Nanobody variants against a bacterial luciferase domain-containing protein

Target sequence: MGDIARAIIAEVMSWPGVTSHPHRFGGVEFTLNHREIGHLHGDRLADLPFPARIRDELIASGRARPHHVLPESGWVSRWIRGPEDVALVIALFRLNYERLARIGKPHLQ

Starting nanobody (VHH) sequence: QLQLVESGGGLVQAGGSMRLSCAASRNFDDYAVGWHRQAPGKQRELVAKILYTLTDYADSVKGRFTISRDNTKNTVYLQMNSLKVEDTAVYYCAAFDPLSKKAYWGQGTQVTVSS

The site is a helical surface of the luciferase domain-containing protein. In the starting design, binder Tyr52 and Leu54 of CDR2 cover a largely nonpolar patch around target Ala7, Val86 and Ile90, while Pro98 and Leu99 of CDR3 rest against target Ala87, Leu88 and Ala91. Binder Asp30 of CDR1 forms a salt bridge with target Arg94 but lies near the like charge of target Glu11. Residues are numbered sequentially along each chain, not by an antibody scheme. All structures and binding effects here are computed, so however plausible they seem, none is a measurement.

The first step is Tyr52Met, replacing a ring that lies against target Glu11, Val86, Ala87 and Ile90. The mutation is predicted to make the nanobody bind worse. No reliable pose emerges, perhaps because a flexible methionine cannot stand in for a broad, rigid ring.

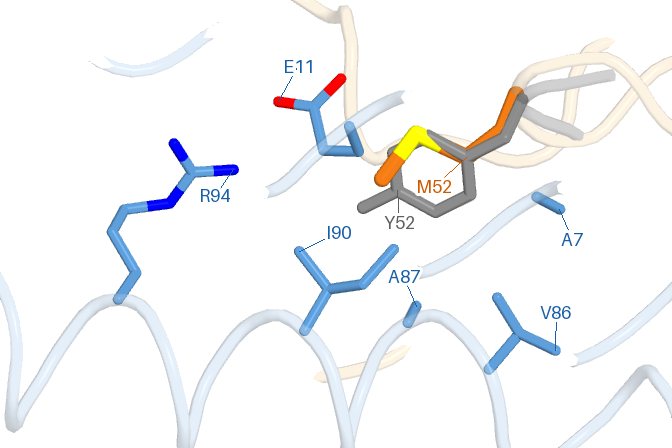
Tyr52Met overlaid on the earlier pose, with the old side chain gray, the new one orange, and target residues including Glu11, Val86 and Ile90 blue. In every panel, a dashed line is a polar contact in that particular model; the text counts only contacts that most of the models share.

Thr53Phe changes the neighboring CDR2 residue, which only grazes target Ala7. The computed outcome is a loss of binding. The variant has no dependable placement, and the loop may lack room for a phenyl ring.

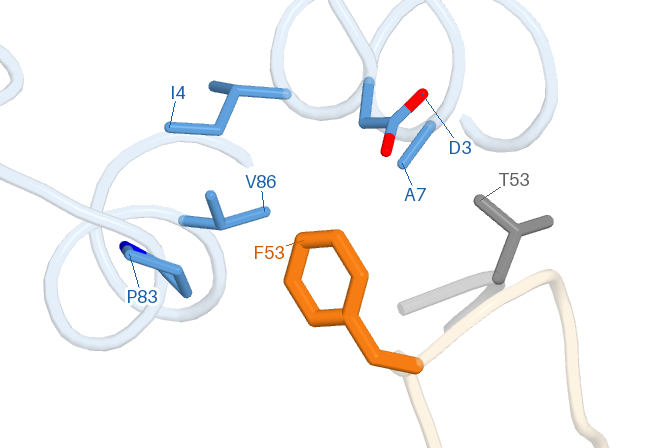
Thr53Phe with target Asp3, Ile4, Ala7, Pro83 and Val86.

Tyr52His puts a different ring in place of the tyrosine on target Glu11, Val86, Ala87 and Ile90. In this variant, the modelled hold on the target is weaker. Its pose is uncertain, and histidine is probably too small and polar for the patch.

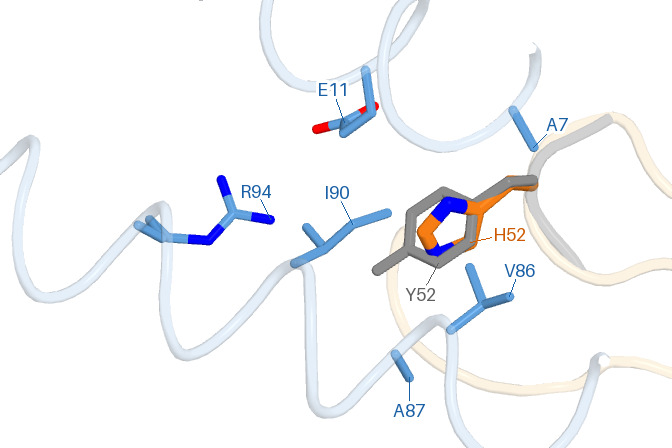
Tyr52His overlaid on the earlier pose, near target Glu11, Val86, Ala87 and Ile90.

Leu51Tyr enlarges a CDR2 residue in marginal contact with target Pro83. With it, the nanobody is expected to bind less avidly. No clear pose is found, possibly because tyrosine crowds the surface around Pro83.

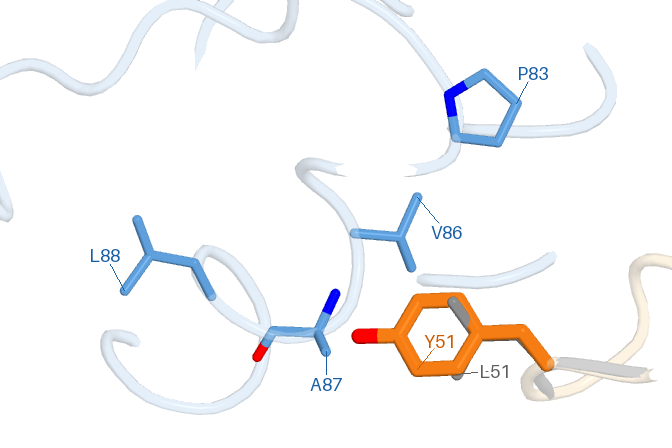
Leu51Tyr overlaid on the earlier pose, near target Pro83, Val86, Ala87 and Leu88.

Thr53Gly removes the side chain that brushes target Ala7. This makes predicted binding worse, and the pose is unresolved. Since both phenylalanine and glycine fall short, the branched threonine may serve mainly to shape the loop.

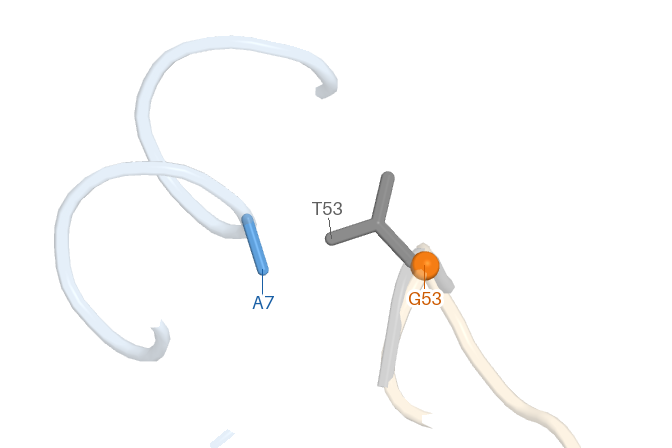
Thr53Gly overlaid on the earlier pose, beside target Ala7.

Asp29Arg, still on the starting design, reverses the charge of a CDR1 residue with no consistent target contact. The outcome is a large predicted gain in binding. Arg29 forms a salt bridge with target Glu11, and its positive charge probably also offsets the repulsion between that glutamate and binder Asp30. This becomes the best design so far, and Arg29 is carried forward.

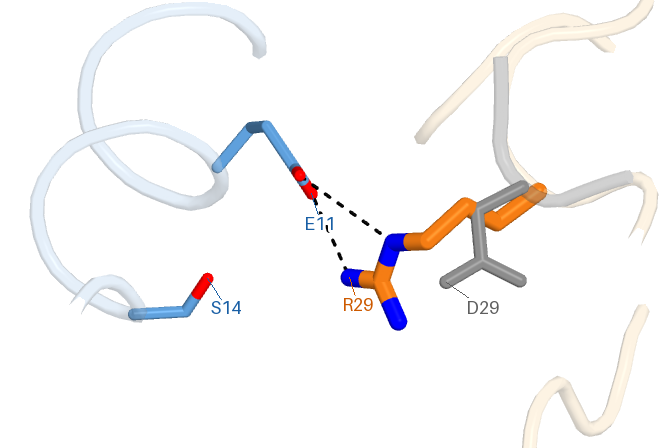
Asp29Arg with target Glu11 and Ser14.

Leu54Ser shortens the CDR2 leucine, which now nestles among target Asp3, Ile4, Ala7 and Val86. The variant's computed hold is far weaker than that of the best design so far. It has no settled pose, consistent with a small polar residue leaving a hydrophobic patch uncovered.

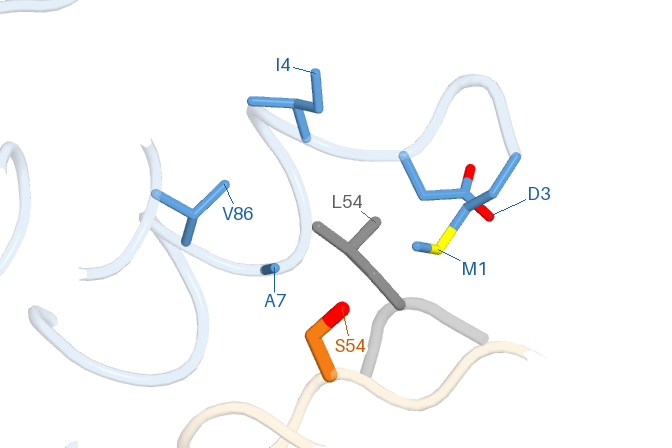
Leu54Ser with target Asp3, Ile4, Ala7 and Val86.

Pro98Tyr replaces the CDR3 proline that rests on target Ala87. With this mutation, the nanobody is predicted to bind more avidly. Tyr98 keeps Ala87 and extends to target Pro83 and Glu84. Elsewhere, binder Leu51 settles against target Pro83 and Val86, and binder Lys101 forms a salt bridge with Glu84, though Tyr52 loses contact with Ala87. The gain may come from both the broad ring and these adjustments. The best design so far now carries Arg29 and Tyr98.

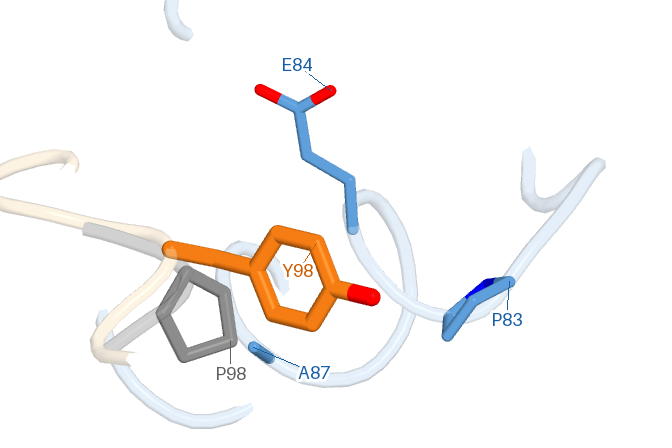
Pro98Tyr with target Pro83, Glu84 and Ala87.

Leu54Ser is next made on this new background, where the leucine still meets target Asp3, Ile4, Ala7 and Val86. It makes modelled binding far worse. The pose is again uncertain, suggesting that the added CDR3 contacts cannot replace this leucine.

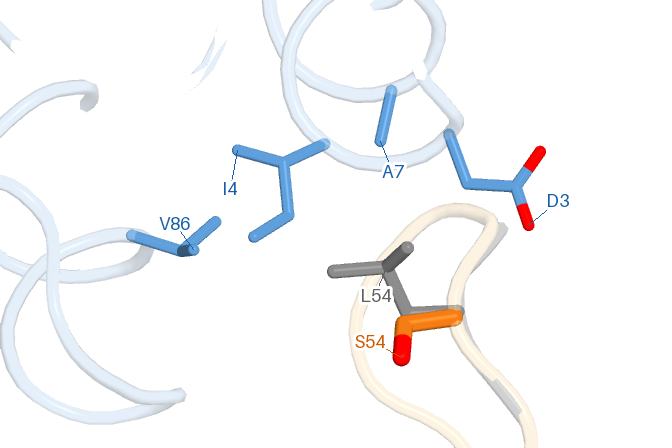
Leu54Ser overlaid on the earlier pose, near target Asp3, Ile4, Ala7 and Val86.

Tyr52Ser exchanges the ring, now lying on target Glu11 and Ile90, for a short hydroxyl side chain. The predicted outcome is a large loss of binding. No trustworthy pose results, and a hydroxyl without the ring apparently does not suffice.

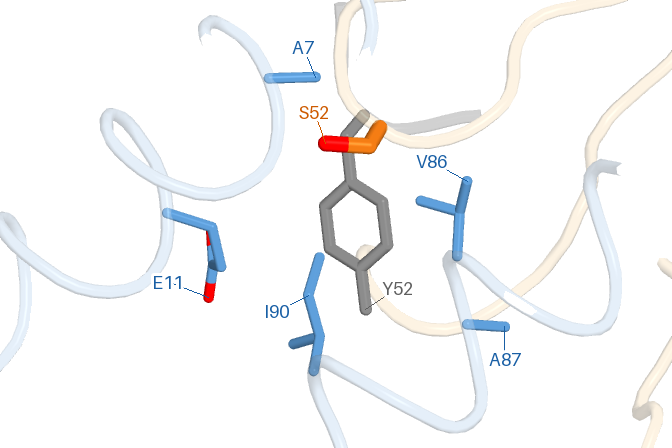
Tyr52Ser overlaid on the earlier pose, near target Glu11, Val86, Ala87 and Ile90.

Leu54Phe brings an aromatic residue to the position facing target Asp3, Ile4, Ala7 and Val86. In this variant, the expected hold is much weaker. The nanobody cannot be placed reliably. Taken with serine, this suggests that size and shape matter here as well as hydrophobicity.

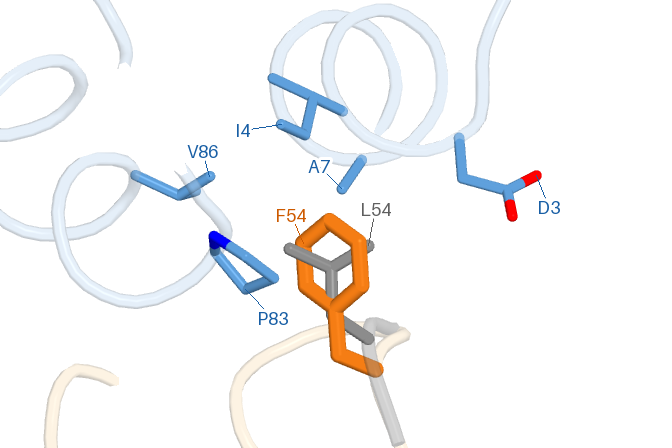
Leu54Phe with target Asp3, Ile4, Ala7, Pro83 and Val86.

Tyr52Arg puts a positive charge where the ring meets target Glu11 and Ile90. With it, the nanobody is predicted to bind far less avidly. There is no well-defined pose. Arginine could in principle pair with Glu11, but it probably suits the adjoining nonpolar surface poorly.

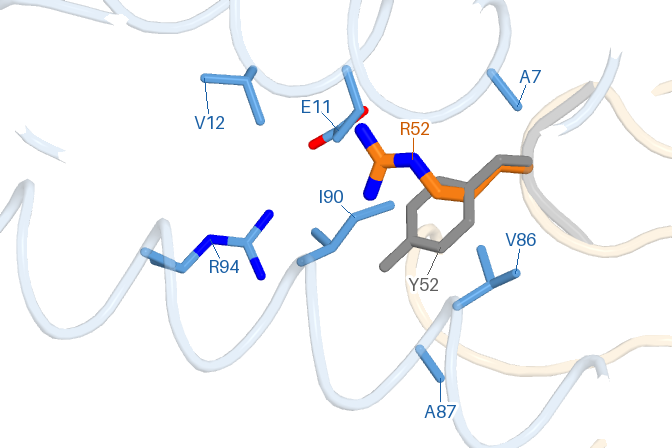
Tyr52Arg overlaid on the earlier pose, near target Glu11, Ile90 and Arg94.

Tyr52Val swaps the same ring on target Glu11 and Ile90 for a compact hydrophobic group. It makes computed binding far worse. The nanobody adopts a different pose, with Val52 against target Ala87, Leu88 and Ala91. Valine may be too short to support the earlier arrangement.

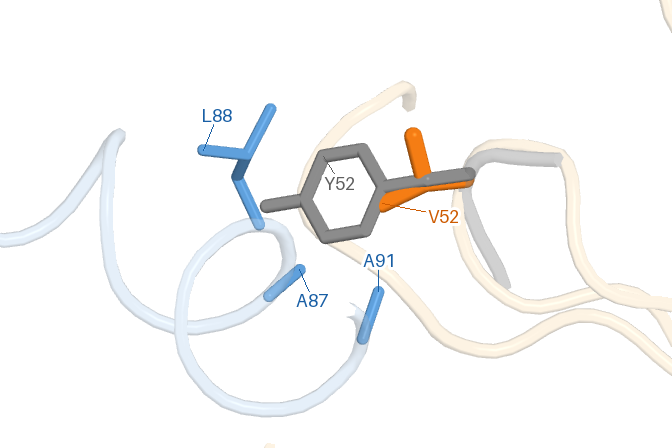
Tyr52Val with the old binder overlaid on the new pose, near target Ala87, Leu88 and Ala91.

Tyr98Ile replaces the CDR3 ring that spans target Pro83, Glu84 and Ala87. The outcome is a predicted loss of binding. Ile98 touches target Glu84, Ala87 and Leu88 but not Pro83. Binder Leu51 comes away from target Pro83 and Val86, and the salt bridge from binder Lys101 is lost. Binder Tyr52 and Leu54 regain target Ala87 and Pro83, respectively, which seems too little to compensate.

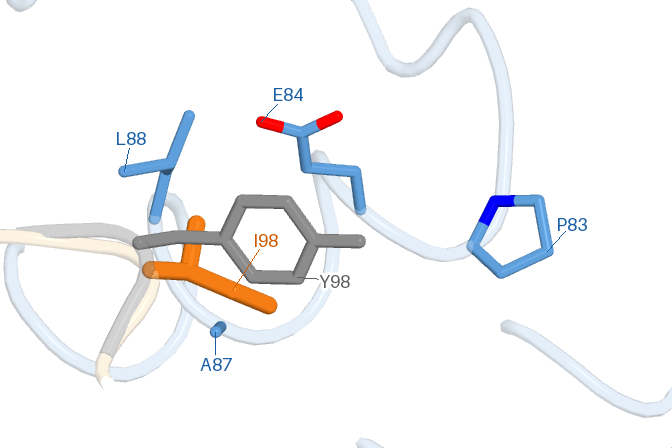
Tyr98Ile with target Pro83, Glu84, Ala87 and Leu88.

Arg29Ser removes a charge that pairs with target Glu11 but also sits near the like charge of target Arg94. The variant's modelled hold is far weaker. Its pose is undetermined, and the salt bridge appears to be worth more than any relief from repulsion.

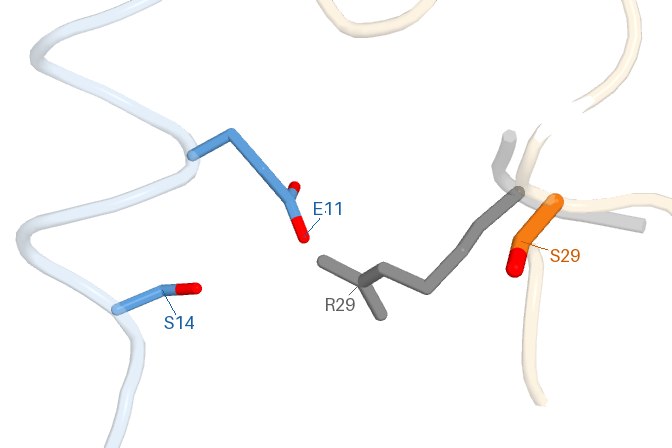
Arg29Ser with target Glu11 and Ser14.

Tyr98Leu substitutes an aliphatic side chain for the ring on target Pro83, Glu84 and Ala87. With it, the nanobody is expected to bind less avidly. Leu98 retains Glu84 and Ala87 but misses Pro83, which points to the tyrosine's reach as part of its value.

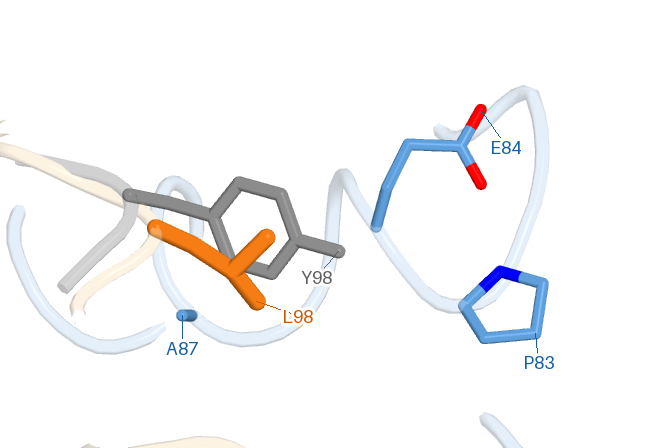
Tyr98Leu with target Pro83, Glu84 and Ala87.

Tyr98His places a smaller, more polar ring where tyrosine meets target Pro83, Glu84 and Ala87. It makes predicted binding far worse. His98 keeps only Glu84. Binder Leu51 loses target Pro83 and Val86, and binder Lys101 loses its salt bridge, although Leu54 picks up Pro83. Histidine probably offers too little nonpolar surface.

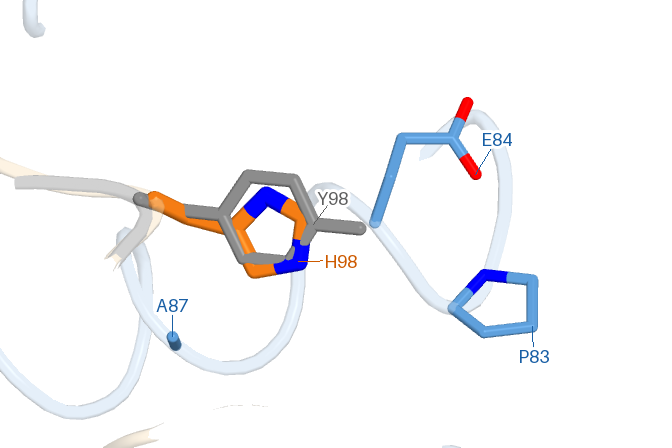
Tyr98His with target Pro83, Glu84 and Ala87.

The best design overall carries Asp29Arg and Pro98Tyr. It is predicted to bind far better than the starting design, with moderate confidence in the modelled interface.

Its sequence: QLQLVESGGGLVQAGGSMRLSCAASRNFRDYAVGWHRQAPGKQRELVAKILYTLTDYADSVKGRFTISRDNTKNTVYLQMNSLKVEDTAVYYCAAFDYLSKKAYWGQGTQVTVSS

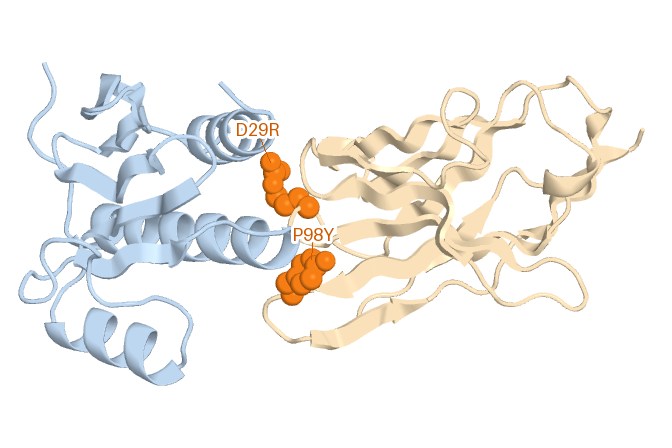
The whole final complex, with the target pale blue, the binder pale orange, and the Asp29Arg and Pro98Tyr side chains as orange spheres.

Against this target, the predictions favor closely fitted hydrophobic and aromatic side chains flanked by complementary charges. In CDR2, they favor tyrosine at 52 against target Glu11 and Ile90, and leucine at 54 against target Asp3, Ile4, Ala7 and Val86. In CDR3, they favor tyrosine at 98, broad enough to span target Pro83, Glu84 and Ala87. Binder Leu51 extends the packing to target Pro83 and Val86, and binder Leu99 to target Leu88 and Ala91. Among the charges, the clearest preference is for arginine at binder position 29, facing target Glu11. Binder Asp30 and Lys101 pair with target Arg94 and Glu84, respectively, though like Leu99 they are not tested by mutation.

The predictions disfavor smaller, more flexible or charged replacements for Tyr52, serine or phenylalanine at 54, and a short neutral or acidic residue at 29. At 98, proline, isoleucine, leucine and especially histidine all trail tyrosine. They also weigh against tyrosine at 51 and phenylalanine or glycine at 53, so a residue with little target contact is not necessarily free to change.